User: What is the target?

Reply: It is a SiaC family regulatory phosphoprotein domain-containing protein from Flammeovirga, possibly just one domain of it.

User: Here are the target and a 93-residue minibinder.

Target: MENLSINATSQNKQIPQIFLNADNGKGEITGASFHENAFYLYREVTNWINEYLEENNAFSLTFGVNYFNTPSSKGIFDILTTLKEWTHENKIISIKWYVFENDDDLYEDIETMAEDVELNISIIMSDKKHQIAS

Starting binder: MSIEEAEFKLRRSGFKVFMFLEFIGAGSEEIYDAIDEAENDPEALIELLREILKMLLKREKELGNEKAVRRVRKAEKKLEKYAKIYRKLKAEQ

Here is the predicted structure of the unmutated complex.
């Protein structure tokens, strides 16, 4: 299967940068996510993850998203519930989320979401300059 | 804090409410559509989220779900914090 690569541009700063790597089972979703069709975007991510985990035993996902709209929220929740379901199939799932150091609200939201979905999410607090959200 | 940043924090308050509604199965298309319609109208969003949180507080108190009650009260505090900041910044324009 092929990698999934979606790039933010100067004309389309409302979508995040997405790279899902089929060679090593690592994915990254970074940047701001305000596009009105974001649910469709995150559904493509979910479809890729499902196809990948049909044939592979582990997947690691990193979030560097700190500003997002309602459709993006729903898409992210759907990704997390999809990944949780694969843990019931004995797949190894690793999730990191980089959060700006001054954003306690987002930190608490991610903790709550992780508890709701029953997934472990490694929350990494960093300032804007040192975040890996390239 | 800029007024744009305050608006982002208010919209993220809507996210908290949306996720909670999904988790407890209390959501409806009507509620979700209302949140979506109000997202770009900060005063409408504040009032809508207040009403939803009031309903959730009553519901979860009646169910005896103390964890959910604490979650709703925490969300109310955050909403009022950012509503106050937004209204102050709006008045200064």
């Amino acid at each position: 299967m092929e990698n999934l690569s979606i790039n933010a541009t100067s004309q389309n700063k409302q979508i995040p940068q997405i790279f899902l790597n089929a060679d090593n089972g690592k994915g990254e979703i970074t940047g701001a996510s305000f596009h009105e069709n974001a649910f469709y975007l995150y559904r493509e991510v979910t479809n890729w993850i499902n196809e990948y985990l049909e044939e592979n035993n582990a997947f690691s996902l990193t979030f560097g998203v700190n500003y997002f709209n309602t459709p993006s929220s729903k898409g992210i929740f759907d990704i997390l519930t999809t990944l949780k379901e694969w843990t019931h199939e004995n797949k190894i799932i690793s999730i990191k989320w980089y959060v700006f150091e001054n954003d306690d609200d987002l930190y608490e939201d991610i903790e709550t979401m992780a508890e709701d979905v029953e997934l472990n999410i490694s929350i990494i607090m960093s300032d804007k300059k040192h975040q890996i959200a390239s | 804090m800029s007024i744009e940043e305050a608006e982002f924090k208010l919209r993220r308050s809507g996210f908290k409410v949306f996720m909670f509604l999904e988790f407890i199965g209390a959501g409806s298309e009507e509620i979700y559509d209302a949140i979506d319609e109000a997202e770009n109208d900060p005063e409408a969003l504040i009032e809508l989220l207040r009403e939803i949180l009031k309903m959730l507080l009553k519901r979860e108190k009646e169910l005896g779900n103390e964890k959910a009650v604490r979650r709703v009260r925490k969300a109310e505090k955050k909403l009022e914090k950012y509503a106050k900041i937004y209204r102050k910044l709006k008045a200064e324009q």

Where do they meet?

Reply: The target offers loop residues, including Phe34, Tyr67 and Asp103, and two helical stretches: Thr70 to Phe77, and the largely acidic Asp105 to Asp116. Binder helices 1, 2 and 4 face this site. All structures and binding outcomes here are computed predictions, with no experiment behind them.

User: Take the binder's phenylalanine 8 to tryptophan and arginine 11 to glutamine, in helix 1. Phe8 rests against the target's Phe34 and Tyr67; Arg11 has no steady partner. Is the target predicted to be held more firmly?

Reply: Yes, far more firmly, so this variant becomes the incumbent, the design to beat. Trp8 keeps both aromatic partners, Gln11 meets Phe34, and the binder's Arg12 and Lys16 gain salt bridges to the target's Asp105. A broader ring and an uncharged neighbour may suit this aromatic patch, but neither mutation can be credited alone.

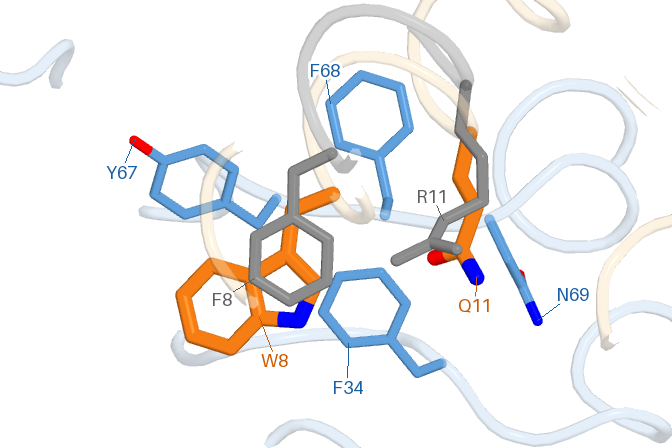
Trp8 and Gln11 near target Phe34 and Tyr67, with old side chains gray, new ones orange and target residues blue. Only one of the repeated predictions is pictured each time, with dashes for its possible hydrogen bonds; some don't hold up in repeat predictions, and the text doesn't count them.

User: Rate isoleucine 35 to leucine, in helix 2, as positive, negative or null for predicted affinity. Ile35 lies against the target's Thr70.

Reply: Negative, most likely. Leu35 loses that contact, and the binder's Glu39 stops packing against Thr70 too. Leucine branches farther from the backbone, which may fit this spot less well.

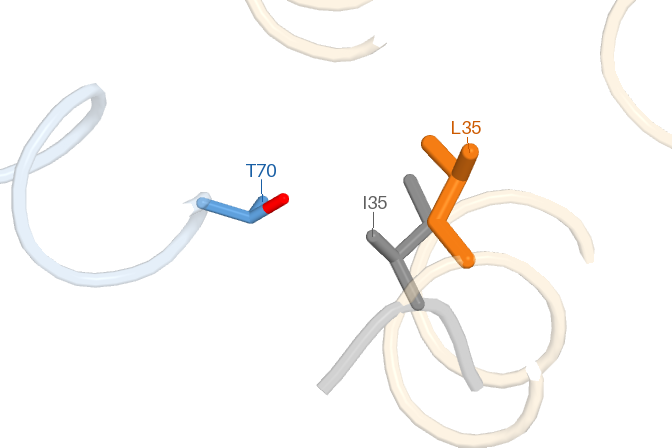
Isoleucine 35 to leucine, beside target Thr70.

User: What would you anticipate from glutamine 11 to arginine with arginine 12 to lysine? Gln11 touches the target's Phe34. Arg12 hydrogen-bonds to the target's Asn66 backbone, contacts Phe68 and Leu106, and pairs with Asp103 and Asp105.

Reply: A large predicted decline, with no reliable binding pose. Lysine keeps the charge but lacks arginine's flat, branched tip, which can serve several partners at once. Restoring Arg11 may also contribute.

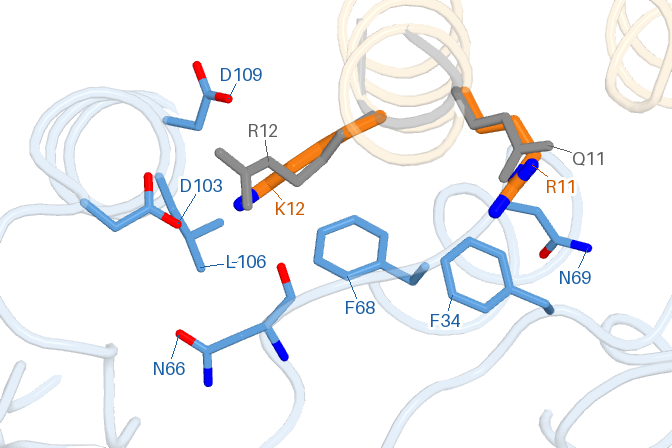
Arg11 and Lys12, laid onto the incumbent's pose near target Phe34, Asn66 and Asp103.

User: Does isoleucine 35 to threonine with lysine 67 to valine retain, exceed or fall short of the incumbent's predicted binding? Ile35 touches the target's Thr70; Lys67, in helix 4, has no lasting target contact.

Reply: It falls short in the model. Thr35 still touches Thr70 and Val67 stays unengaged, but the binder loses Glu39's bond to the Thr70 backbone and the Arg12 and Lys16 bridges to Asp105. Threonine may offer too little nonpolar surface, or valine may unsettle its helix.

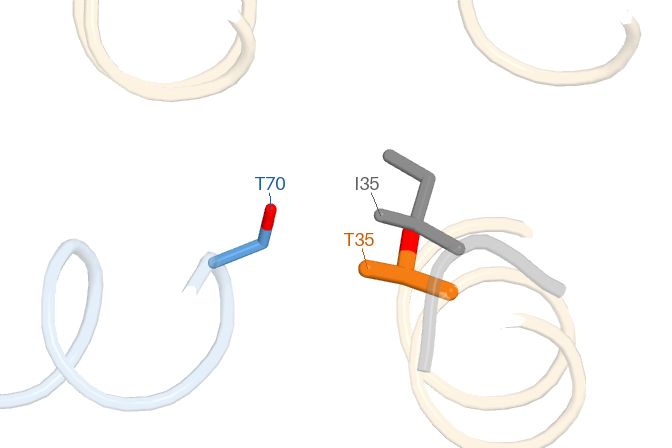
Isoleucine 35 to threonine, beside target Thr70.

User: I'm curious whether glutamate 22 to valine with tyrosine 82 to phenylalanine tightens predicted binding. Glu22, in helix 1, leans on the target's Phe77; Tyr82, in helix 4, only grazes Asp105.

Reply: No, it is predicted to bind less firmly. Phe82 contacts Asp105, but Val22 has no steady partner, and the binder's Arg12 and Lys16 lose their bridges to Asp105. Valine may be too short to reach Phe77, though the two mutations are confounded.

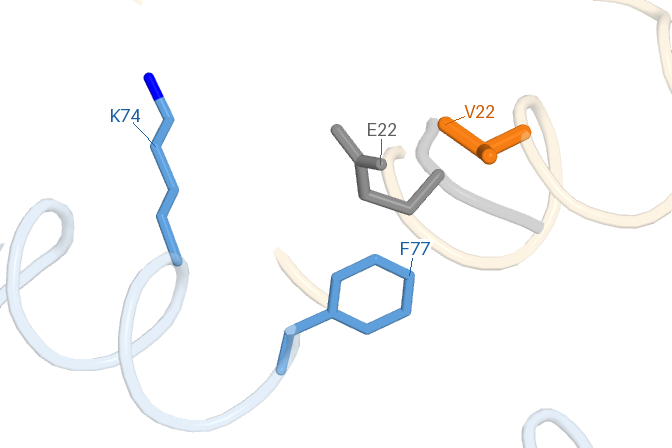
Glutamate 22 to valine, near target Lys74 and Phe77.

User: How do you rate arginine 12 to glutamine alone? Arg12 links the target's Asn66, Phe68, Leu106, Asp103 and Asp105.

Reply: Negative for predicted affinity. Gln12 keeps only the hydrogen bond to the Asn66 backbone. A shorter, neutral side chain cannot form the two salt bridges, which probably explains the drop.

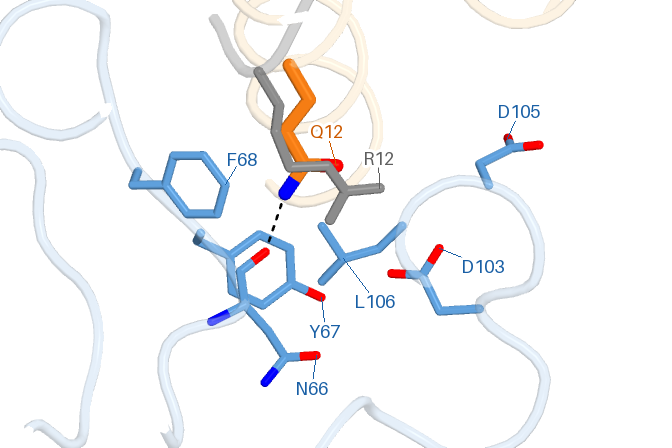
Arginine 12 to glutamine, among target Asn66, Asp103, Asp105 and Leu106.

User: What do you expect from phenylalanine 18 to glutamine with glutamate 39 to methionine? Phe18, in helix 1, lacks a steady partner in the incumbent. Glu39, in helix 2, touches the target's Asn69 and hydrogen-bonds to Thr70's side chain and backbone.

Reply: A steep predicted decline, and the model cannot place the binder with confidence. Methionine cannot reproduce the carboxylate's hydrogen bonds, a plausible cause, though losing the Phe18 ring could matter too.

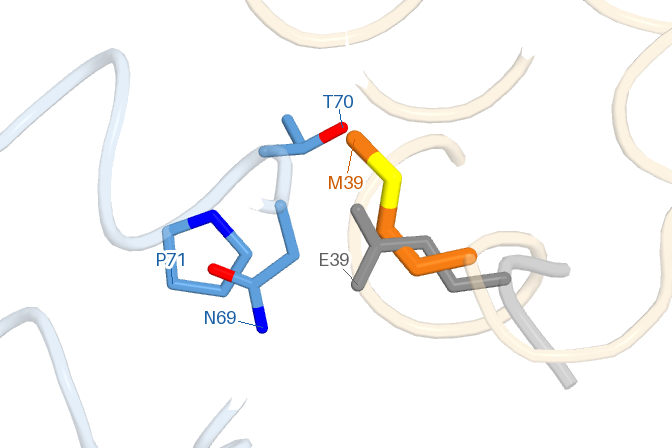
Glutamate 39 to methionine, laid onto the incumbent's pose near target Asn69, Thr70 and Pro71.

User: How does lysine 67 to tyrosine compare with the incumbent? Lys67 makes no persistent target contact.

Reply: It falls far short in the prediction, with no dependable pose. The contacts do not explain why.

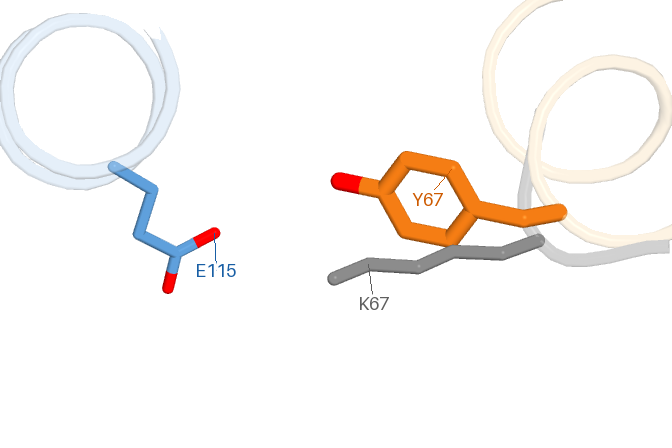
Lysine 67 to tyrosine, shown with target Glu115.

User: Would glutamate 22 to glutamine with glutamate 39 to methionine give a firmer modelled hold? Glu22 touches the target's Phe77, and Glu39 grips Asn69 and Thr70.

Reply: No, a much weaker one is predicted, and the pose is uncertain. Both Met39 variants behave alike, casting suspicion on that mutation without isolating it.

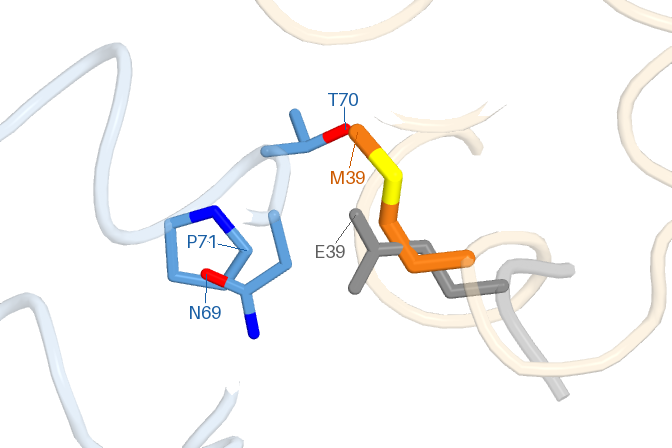
Glutamate 39 to methionine, superimposed on the incumbent's pose beside target Asn69 and Thr70.

User: Is glutamate 22 to lysine positive, negative or null? Glu22 sits against the target's Phe77.

Reply: Negative, the model suggests. Lys22 still reaches Phe77, so length alone seems insufficient. The target's Lys74 is nearby and may favor an acidic neighbour. The binder's Arg12 and Lys16 also lose their bridges to Asp105.

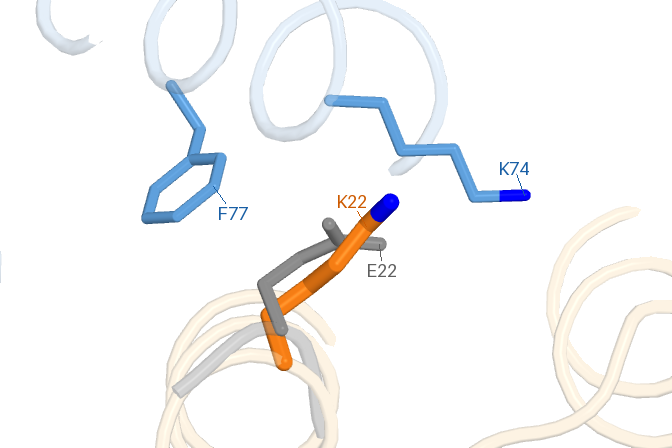
Glutamate 22 to lysine, near target Lys74 and Phe77.

User: And what would you anticipate from glutamate 22 to valine by itself, at that same Phe77 contact?

Reply: A large computed decline. Val22 loses Phe77, and the binder's Arg12 loses its links to the target's Asn66 and Asp105. Valine gives up both reach and charge and is a poor helix former, any of which may shift helix 1.

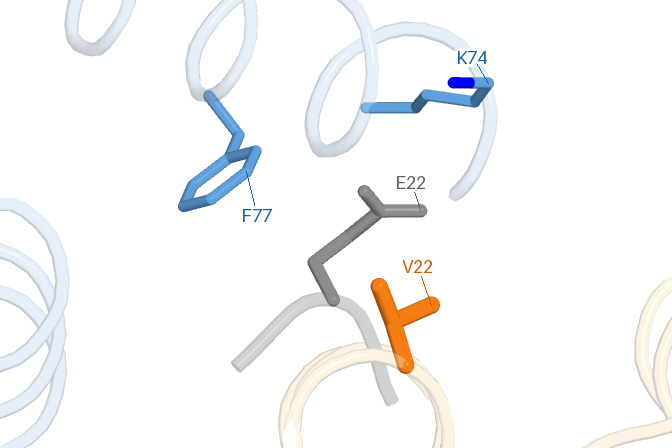
Valine replacing Glu22, with target Lys74 and Phe77.

User: Does methionine 19 to leucine match, exceed or trail the incumbent? Met19, in helix 1, contacts the target's Asp109 and Met113.

Reply: It exceeds it by a wide predicted margin and becomes the incumbent. Leu19 keeps Met113 and trades Asp109 for Phe77. Its compact, branched side chain probably fits these two hydrophobic residues better than flexible methionine does.

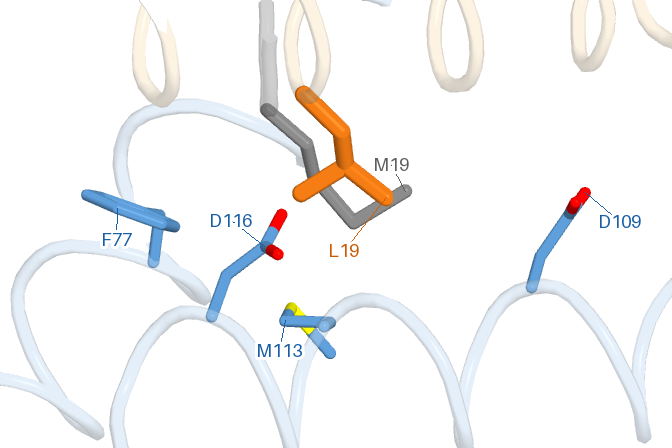
Methionine 19 to leucine, among target Phe77, Asp109 and Met113.

User: In this incumbent, Ile35 only brushes the target's Thr70. Does isoleucine 35 to leucine now strengthen predicted binding?

Reply: No, it is predicted to weaken it greatly. Leu35 does contact Thr70, but the binder's Glu39 loses its bond to that residue's backbone. Leucine disturbs Glu39 in both backgrounds, suggesting that isoleucine helps position its neighbour.

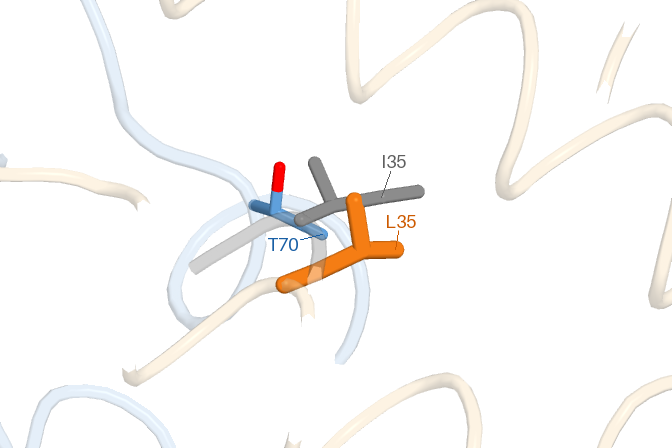
Leucine replacing Ile35, next to target Thr70.

User: Rate aspartate 36 to serine, in helix 2. Asp36 rests on the target's Pro71.

Reply: Positive, most likely, and this variant is the new incumbent. Ser36 keeps the Pro71 contact, while the binder's Asn40 loses a hydrogen bond to the target's Lys13. No new contact explains the predicted gain; removing a negative charge near the target's Glu36 may help.

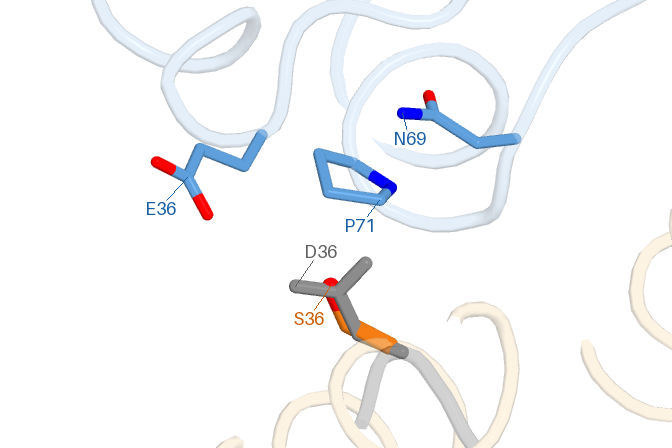
Aspartate 36 to serine, near target Glu36, Asn69 and Pro71.

User: What should follow from glutamate 22 to serine with glutamate 39 to leucine? Glu22 meets the target's Phe77; Glu39 touches Asn69 and hydrogen-bonds to Thr70.

Reply: A sharp decline in predicted binding, with no trustworthy pose. Serine is short and leucine's side chain cannot hydrogen-bond, so either could be responsible.

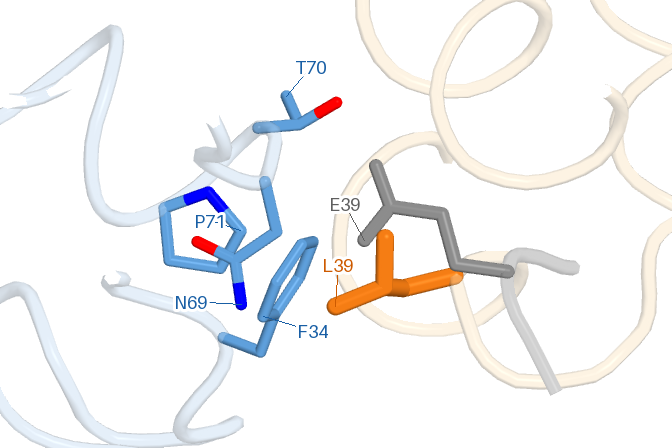
Glutamate 39 to leucine, near target Asn69, Thr70 and Pro71.

User: Does tyrosine 32 to serine with glutamate 39 to histidine keep up with the incumbent? Both helix 2 residues engage the target's Thr70, Tyr32 by packing and Glu39 by hydrogen bonds.

Reply: It falls far short, by prediction. Ser32 has no stable contact, and His39 merely skims the target's Phe34, Glu36 and Asn69. Losing two holds on Thr70 is the likely cost.

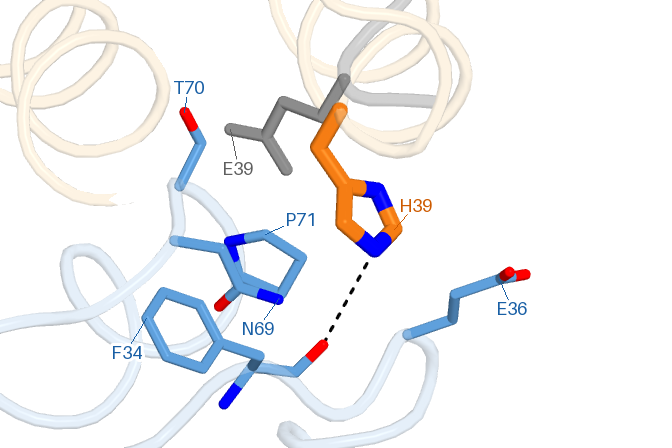
Glutamate 39 to histidine, near target Phe34, Glu36, Asn69 and Thr70.

User: Is the modelled hold firmer with glutamate 5 to aspartate and glutamate 39 to aspartate? Glu5, in helix 1, hydrogen-bonds to the target's Tyr67, and Glu39 to Thr70.

Reply: No, it is predicted to be far weaker. Asp39 keeps both Thr70 bonds but loses Asn69, while Asp5 no longer holds Tyr67. Charge is unchanged, so shorter reach at one or both positions probably matters.

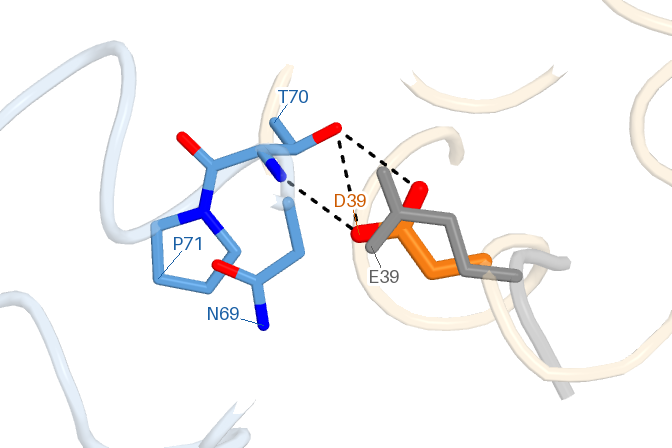
Glutamate 39 to aspartate, beside target Asn69, Thr70 and Pro71.

User: Which design is best overall?

Reply: The one carrying Trp8, Gln11, Leu19 and Ser36. It is predicted to bind far better than the start, with a confidently modelled interface.

Final binder: MSIEEAEWKLQRSGFKVFLFLEFIGAGSEEIYDAISEAENDPEALIELLREILKMLLKREKELGNEKAVRRVRKAEKKLEKYAKIYRKLKAEQ

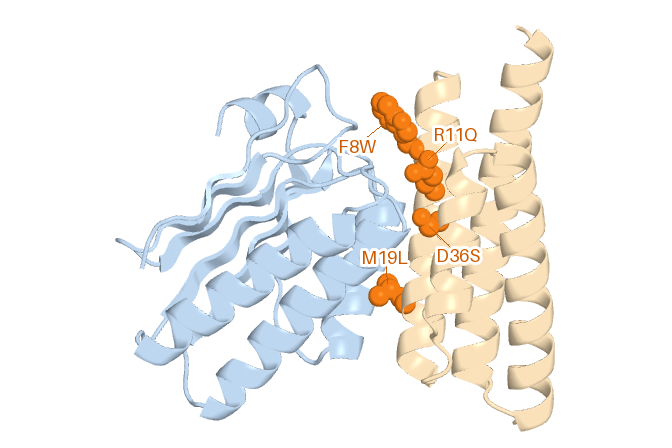
The final complex, target pale blue and binder pale orange, with side chains that differ from the start as orange spheres.

User: What does this target want from a binder?

Reply: The predictions favor a first helix that combines hydrophobic packing with well-placed charges. The binder's Trp8 and Gln11, supported only as a pair, cover the target's Phe34 and Tyr67. Leu19 fits against Phe77 and Met113, flanked by the binder's Phe15 and Phe18. Arg12 reaches the target's Asn66 backbone, Asp103 and Asp105, while the binder's Lys9 and Lys16 add salt bridges along that acidic edge. Position 22 does best as glutamate, long and acidic, near the target's Phe77 and Lys74.

In helix 2, the predictions favor Ile35 against the target's Thr70, small neutral Ser36 against Pro71, and Glu39 hydrogen-bonded to Thr70. Every variant replacing Glu39 fares far worse in the model, though each carries a second mutation.

They argue against glutamine at binder position 12, valine or lysine at 22, leucine at 35 and tyrosine at 67. Even a conservative swap, or one away from any steady contact, can cost predicted binding.